Target, a TfoX N-terminal domain-containing protein from the Bacteroidota/Chlorobiota group: MNALNKYNEAGESIEGAVSSNFFGKPCFKYNGKAFLSFFQEQMVFKLTNPEIHKEAMSLTGTKLFDPSGKNRPMKQWVQIPSEYSEKLIYFAEKAKEL

Starting antibody Fv, with heavy (HC) and light (LC) chains each numbered sequentially: VH: QVQLVQSGAEVKKPGSSVKVSCKASGGTFKYHAISWVRQAPGQGLEWMGWIIRANGKTNYAQKFQGRVIITADESSNTAYMELNSLKSEDTAVYYCAKDNGNPDPSGSEFSFGGLRIWGQGTMVTVSS VL: DIVLTQTPLSLPVSLGDQASISCRSSQSVLDSIGLPLLHWYLQKPGQSPKLLIYKAIFQASGVPDRFSGSGSGTDFTLKISRVEAEDLGVYFCSQYDSSGSITFGAGTKLELK

Predicted complex (target, then binder):
């Protein structure tokens, strides 16, 4: 299963999540708010809980989401390498929680 | 994981009605569509309609419009399909199935997963 | 109203064969990000249908990698790279229309020669 398929399975597993667009990229929204996106073959999570954000940032290769590429990252959005397959749904659920 | 458990088999006379239940367990499905799909013996799948529990919105296949009523009961986490004015050609297995449905009933956003979870089916036989 | 045409209606195979099933739609329907709302199901004898492939190309969880979907517009294909005994049954395609109604194809029976 490729990275895009893993992304879709993670988003589809979240009850009430709806496929949509975010900054011209695919996303999932919950209650009208984007919480999960896909960029450069990796999943991107909105993590507003500081403990969860720290947990995600501790994973090797994880970085803040910078869709412009101009060193202007979105501080609440964390881009996690696709090889952390077992954690993808966990972080998707945490991102949904606000 | 969510499971869908349907009511038992029924034998009905022509002209009567049937009401099949579909209870979800192992999770919630407030924002998802519950579809009803039937299959006559030896035949393909035929979509009848869906309901979104959160807002009570329904959508019925044109063939069944006026004969089918799909409802949901929040307190029991159960959806129902009632088919009226039964004929012998209504003899079929009736399935409920869960989709990660669009919570916006205007239809501007679509379901993104297909019918992911299916009930076991309920055989309804219509005979004299 | 969408019409889905599946071909072939019956596909006799030997175990280990590659199998290919076609679904042609009377109209193209896309989700909000441009993916086809075209899905594939397998119904094994005596069982409920099971989702295999969604939005033309994505495997549902637990589906073996030997199943793949392809296509765009109105022409879609399900492939099985090496048929196993557990793959026998009837395959259905389905599509949402713009009103949220669902249409199923007539089915393709995958069976042993």
């Amino acid at each position: 299963m490729n990275a895009l398929n893993k992304y879709n399975e993670a988003g589809e597993s979240i009850e009430g999540a709806v496929s949509s667009n975010f900054f011209g990229k695919p996303c999932f929204k919950y209650n009208g708010k984007a919480f999960l996106s896909f960029f450069q073959e990796q999943m991107v999570f909105k993590l507003t809980n500081p403990e969860i954000h720290k947990e995600a940032m501790s994973l090797t290769g994880t970085k803040l989401f910078d869709p412009s590429g101009k060193n202007r990252p979105m501080k609440q959005w964390v881009q996690i390498p696709s090889e952390y397959s077992e954690k993808l749904i966990y972080f998707a659920e945490k991102a949904k929680e606000l | 994981q969510v499971q869908l458990v349907q009511s038992g088999a029924e034998v009905k006379k022509p002209g009567s009605s049937v009401k099949v239940s579909c209870k979800a367990s192992g999770g919630t499905f407030k924002y998802h569509a519950i579809s009803w799909v039937r299959q006559a013996p030896g035949q393909g799948l035929e979509w009848m309609g869906w309901i979104i529990r959160a807002n009570g919105k329904t959508n019925y296949a044109q063939k069944f419009q006026g004969r089918v009523i799909i409802t949901a009961d929040e307190s029991s986490n159960t959806a129902y399909m009632e088919l009226n004015s039964l004929k012998s050609e209504d003899t079929a297995v009736y399935y409920c199935a869960k989709d990660n449905g669009n919570p916006d009933p205007s239809g501007s956003e679509f379901s993104f997963g297909g019918l992911r979870i299916w009930g076991q089916g309920t055989m309804v036989t219509v005979s004299s | 109203d969408i019409v889905l045409t599946q071909t072939p209606l019956s596909l006799p195979v030997s175990l280990g064969d590659q199998a290919s099933i076609s679904c042609r739609s009377s109209q193209s329907v896309l989700d909000s990000i441009g993916l086809p709302l075209l899905h594939w199901y397998l119904q094994k004898p005596g069982q409920s249908p099971k989702l295999l492939i969604y939005k033309a190309i994505f495997q549902a969880s637990g589906v073996p990698d030997r199943f793949s979907g392809s296509g765009s517009g109105t022409d879609f294909t399900l492939k099985i790279s090496r048929v196993e005994a557990e793959d026998l049954g009837v395959y259905f395609c389905s599509q949402y229309d713009s009103s949220g109604s669902i249409t199923f194809g007539a089915g393709t029976k995958l069976e042993l020669k």

All structures and binding effects here are computed, and would need experiments to confirm them.

## Trial 1: LC 33 and 57

LC I33→N replaces a CDR-L1 residue resting against target S20, and LC I57→Y a CDR-L2 residue grazing target N5. The pair is predicted to impair binding severely. No reliable pose emerges, and either replacement could be responsible.

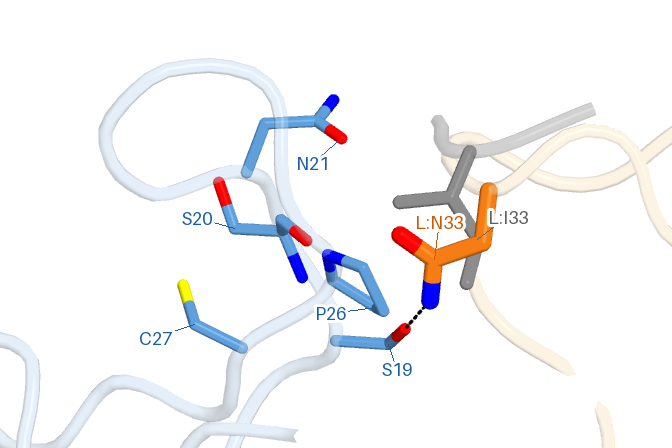
LC I33→N near target S19, S20 and N21, with the old side chain gray, the new one orange and target residues blue. Here and below, any dashes link polar atoms that lie close in one sampled model; some don't hold up in repeat predictions, and the text doesn't count them.

## Trial 2: LC 58

LC F58→Y adds a hydroxyl to a CDR-L2 ring lying against target helix residues L4, N5 and N8. This alone is predicted to impair binding greatly, leaving no dependable pose. The patch may lack room or a partner for the hydroxyl.

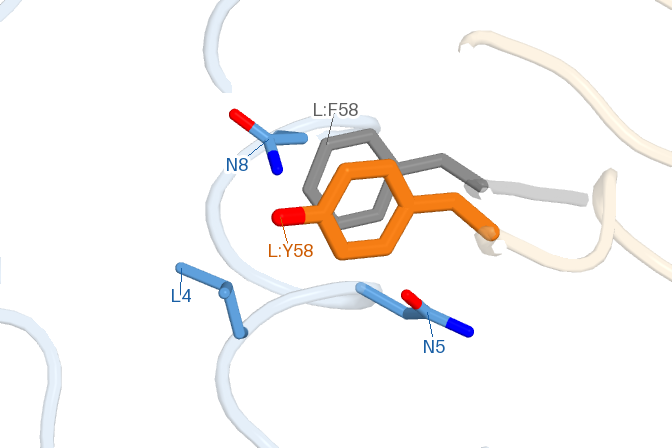
LC F58→Y beside target L4, N5 and N8.

## Trial 3: HC 29, LC 54 and 58

LC F58→Y returns with HC F29→Q and LC Y54→E. HC F29, in CDR-H1, brushes target E15, while framework LC Y54 contacts target N8 and E9 and hydrogen-bonds to the E9 backbone.

Predicted binding is heavily impaired, and the pose is uncertain. LC Y58 could suffice to explain this, though the new glutamate may also repel target E9.

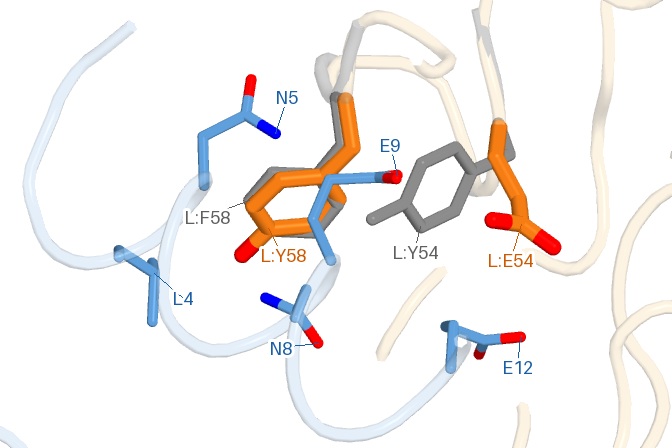
LC F58→Y and Y54→E laid onto the earlier pose, near target N5, N8 and E9.

## Trial 4: HC 100

HC N100→K replaces a CDR-H3 residue that hydrogen-bonds to the target E12 backbone. It is predicted to improve binding and becomes the baseline, the best design so far.

The lysine forms a salt bridge with target E12, lies against I14 and hydrogen-bonds to the A17 backbone. Its reach and positive charge probably suit this acidic surface.

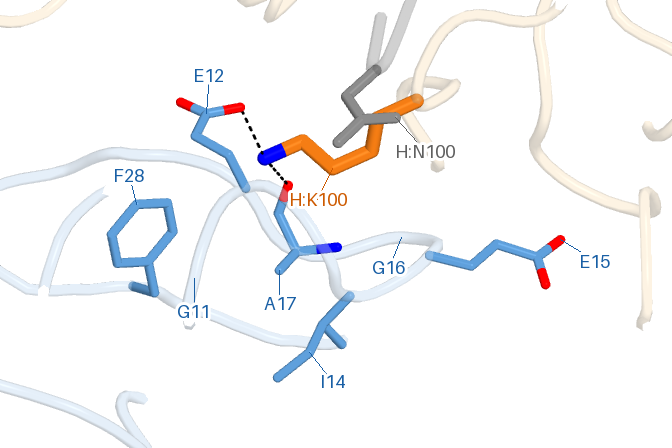
HC N100→K among target E12, I14 and A17.

## Trial 5: HC 28, LC 32 and 54

HC T28→S, LC S32→P and LC Y54→R come together. The old residues respectively touch target E15, hydrogen-bond to the S19 backbone, and contact N8, E9 and E12.

The set is predicted to impair binding sharply. With no trustworthy pose, the cause is open: proline may distort CDR-L1, or the tyrosine ring may be missed.

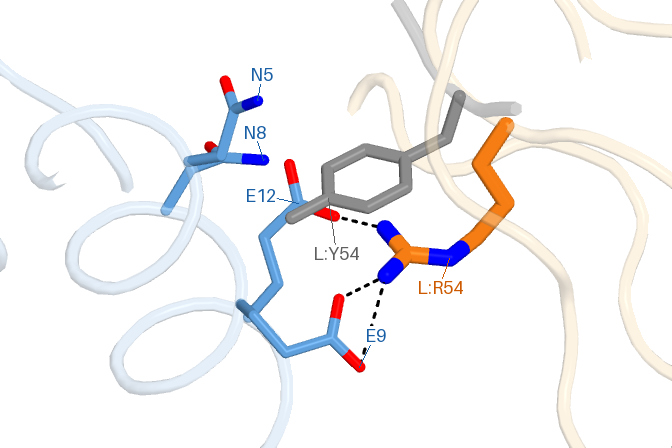
LC Y54→R near target N8, E9 and E12.

## Trial 6: HC 32, LC 33 and 58

HC H32→R alters a CDR-H1 contact with target E15. It accompanies LC I33→N, next to target S20, and LC F58→L, on the target helix. Together they are predicted to improve binding, and all enter the baseline.

HC R32 makes a salt bridge with target E15 and hydrogen-bonds to the E12 and S13 backbone. LC N33 hydrogen-bonds to target S19, N21 and the S20 backbone, and LC L58 keeps the helix contacts. Better polar pairing plausibly helps, though credit cannot be divided. The loss in trial 1 may thus reflect LC I57→Y or the different background.

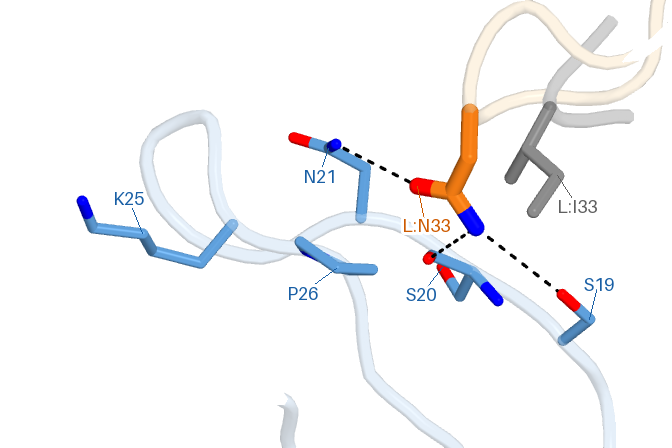
LC I33→N beside target S19, S20, N21 and P26.

## Trial 7: LC 33

LC N33→F replaces the amide that bonds to target S19, S20 and N21 and touches P26. It is predicted to impair binding substantially. The ring retains only the P26 contact, suggesting that this strand edge rewards hydrogen bonds over hydrophobic bulk.

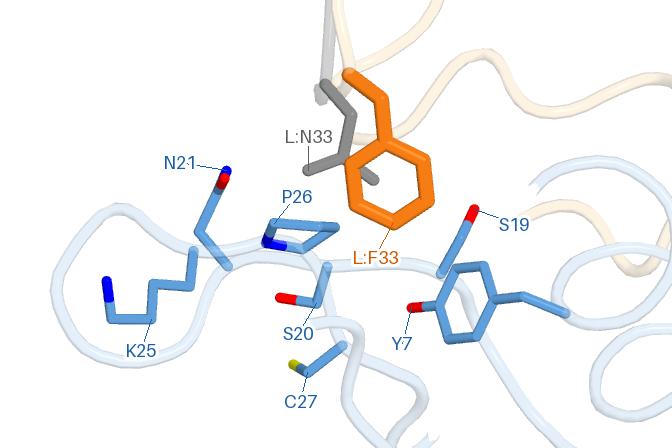
LC N33→F near target S19, S20, N21 and P26.

## Trial 8: HC 113, LC 54

HC G113→R enlarges a CDR-H3 residue with no steady target contact, while LC Y54→A removes the ring against target N8 and E9. Binding is predicted to be badly impaired, and no credible pose remains. Crowding by arginine or a gap left by alanine could explain it.

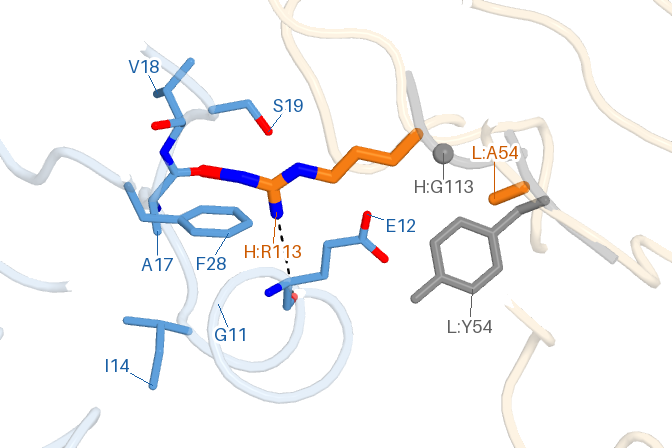
HC G113→R and LC Y54→A, with target E12, A17, V18 and S19.

## Trial 9: LC 55 and 58

LC K55→Y replaces a CDR-L2 salt bridge partner of target E12, and LC L58→E the leucine against target L4, N5 and N8. They are predicted to impair binding drastically, with no convincing pose. Losing a positive charge and adding a negative one likely suits this acidic helix poorly.

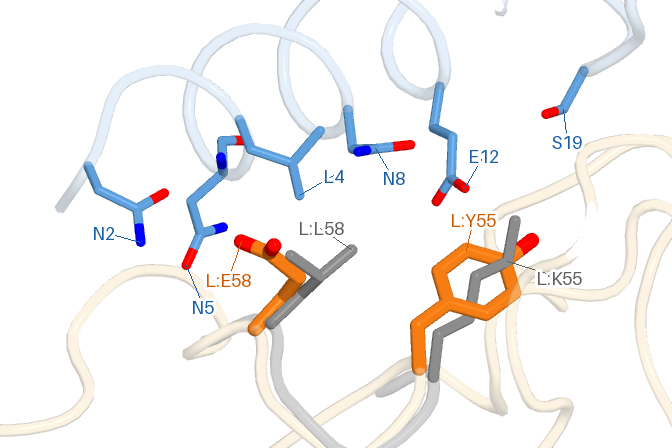
LC L58→E and K55→Y laid onto the earlier pose, near target L4, N5, N8 and E12.

## Trial 10: HC 100 and 102, LC 33

HC K100→N reverts a lysine now paired with target E9. HC N102→Q lengthens a residue bonded to the target backbone at I14, G16 and A17, and LC N33→V replaces the amide at target S19 to N21.

The combination is predicted to impair binding. HC Q102 preserves the backbone bonds, but HC N100 only skims target E12 and LC V33 touches just P26. Those lost polar contacts are the likely cost.

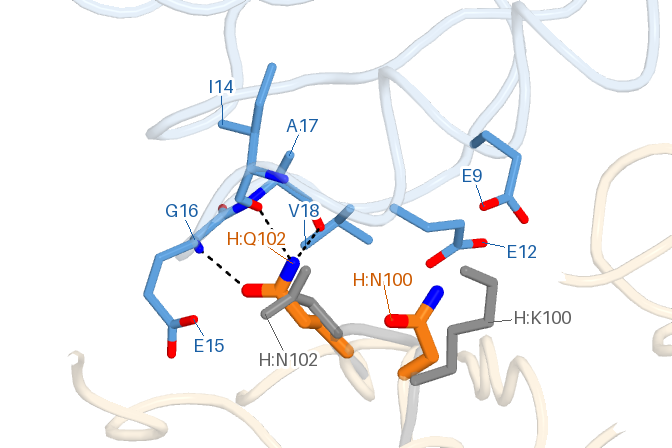
HC N102→Q and K100→N near target E9, E12, I14, G16 and A17.

## Trial 11: HC 31 and 103, LC 61

The replacements are HC Y31→L, HC P103→R and LC S61→R. The tyrosine touches target E15 and G16, while the proline and serine graze target V18 and E9, respectively.

Predicted binding is essentially unchanged, so the baseline stays. HC L31 keeps the old contacts, HC R103 hardly engages, and LC R61 forms a salt bridge with target E9. An added charge pair apparently guarantees no gain.

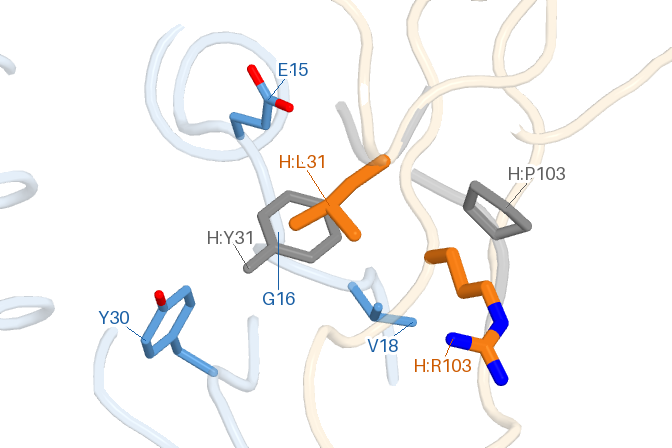
HC Y31→L and P103→R near target E15, G16 and V18.

## Trial 12: LC 58 and 59

LC L58→I reshapes the side chain against target L4, N5 and N8, and LC Q59→D replaces a residue whose backbone bonds to target N5. The pair is predicted to impair binding severely, leaving the pose unresolved. Isoleucine's branching may fit poorly, or aspartate's charge may be unwelcome.

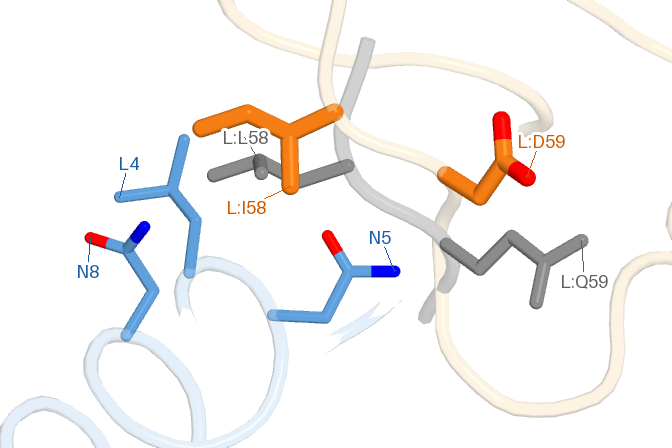
LC L58→I and Q59→D beside target L4, N5 and N8.

## Trial 13: HC 28

HC T28→A trims a residue that now scarcely reaches target E15. It is predicted to leave binding about the same and is not kept. Alanine makes equally faint contact, so this side chain probably contributes little.

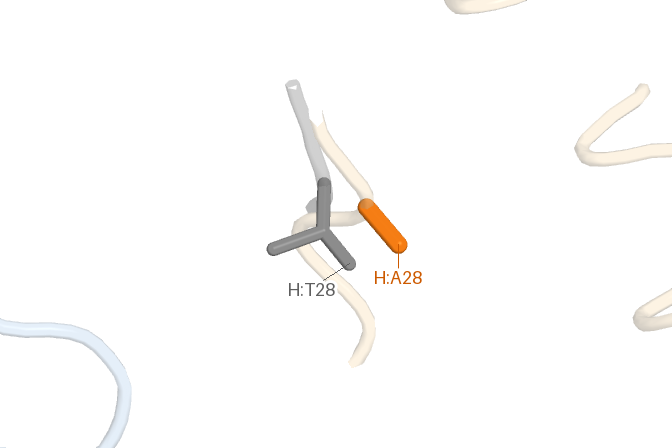
HC T28→A, with no target residue close enough to draw.

## Trial 14: HC 102 and 103

HC N102→S shortens the residue bonded to the target I14, G16 and A17 backbone, and HC P103→V replaces the proline grazing target V18. The pair is predicted to improve binding and joins the baseline.

HC S102 keeps only its G16 contacts, HC V103 touches the target lightly, and HC R32 loses its salt bridge. However, HC P105 now meets target G16 and Y30, and HC D104 bonds to the target N31 backbone. CDR-H3 may settle better, but the contacts do not clearly explain the gain.

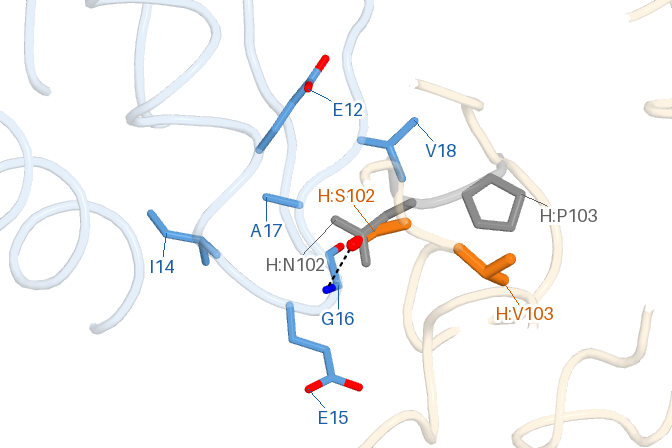
HC N102→S and P103→V near target I14, G16, A17 and V18.

## Trial 15: HC 32, LC 54 and 57

HC R32→Y replaces the arginine bonded to the target E12 and S13 backbone. LC Y54→R alters the contact with target N8 and E9, and LC I57→H a faint one with target L4.

A large impairment of binding is predicted. LC R54 forms salt bridges with target E9 and E12, but HC Y32 merely rests on target E15 and LC H57 has no steady contact. The new charge pairs seemingly cannot offset the lost backbone bonds and ring packing.

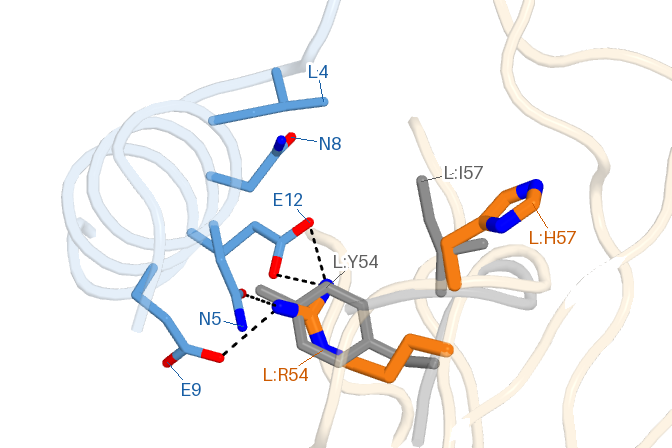
LC Y54→R and I57→H near target L4, N5, N8, E9 and E12.

## Trial 16: HC 31 and 113, LC 32

HC Y31→R replaces the ring against target E15 and G16, HC G113→S a residue without steady contact, and LC S32→G one touching target S20. The set is predicted to improve binding and becomes the baseline.

HC R31 stays against target E15, HC S113 hydrogen-bonds to target E12, and the LC G32 backbone bonds to target S19. Nearby, HC S111 engages target V18 and S19, while LC N33 trades its bond with target S19 for one with Y7. Small residues may let the loops sit closer, though no replacement is isolated.

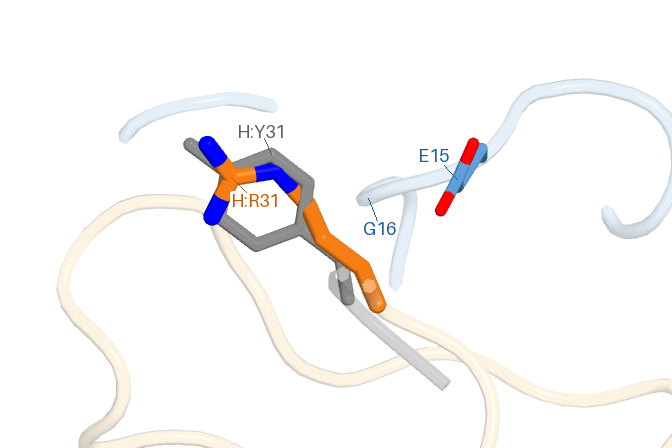
HC Y31→R beside target E15 and G16.

## What the predictions favor

The best design, from trial 16, is predicted to bind far better than the start: VH: QVQLVQSGAEVKKPGSSVKVSCKASGGTFKRRAISWVRQAPGQGLEWMGWIIRANGKTNYAQKFQGRVIITADESSNTAYMELNSLKSEDTAVYYCAKDKGSVDPSGSEFSFSGLRIWGQGTMVTVSS VL: DIVLTQTPLSLPVSLGDQASISCRSSQSVLDGNGLPLLHWYLQKPGQSPKLLIYKAILQASGVPDRFSGSGSGTDFTLKISRVEAEDLGVYFCSQYDSSGSITFGAGTKLELK

It carries HC Y31→R, H32→R, N100→K, N102→S, P103→V and G113→S, with LC S32→G, I33→N and F58→L.

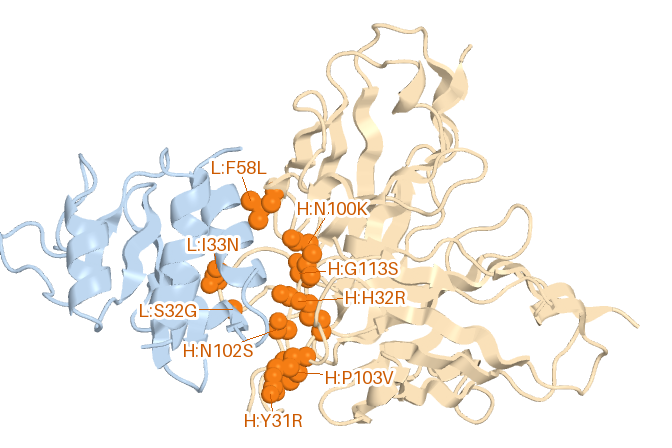
The final complex, with the target pale blue, the binder pale orange and side chains that differ from the start as orange spheres.

Around target E9, E12 and E15, the predictions favor well-placed positive side chains: lysines at HC 100 and LC 55 for salt bridges, and arginine at HC 32 for backbone hydrogen bonds. Target G16 to S19 suits small polar residues at HC 102 and 111, and a flexible LC 32. LC 33 favors a hydrogen-bonding amide over a hydrophobic side chain.

Against the target helix, the predictions favor leucine or phenylalanine at LC 58 and tyrosine at LC 54. They argue against tyrosine at LC 58 and phenylalanine at LC 33, each costly alone. Replacing LC Y54, adding acidic residues near the helix and putting aromatics at LC 57 also look risky, although these were tested only in combination.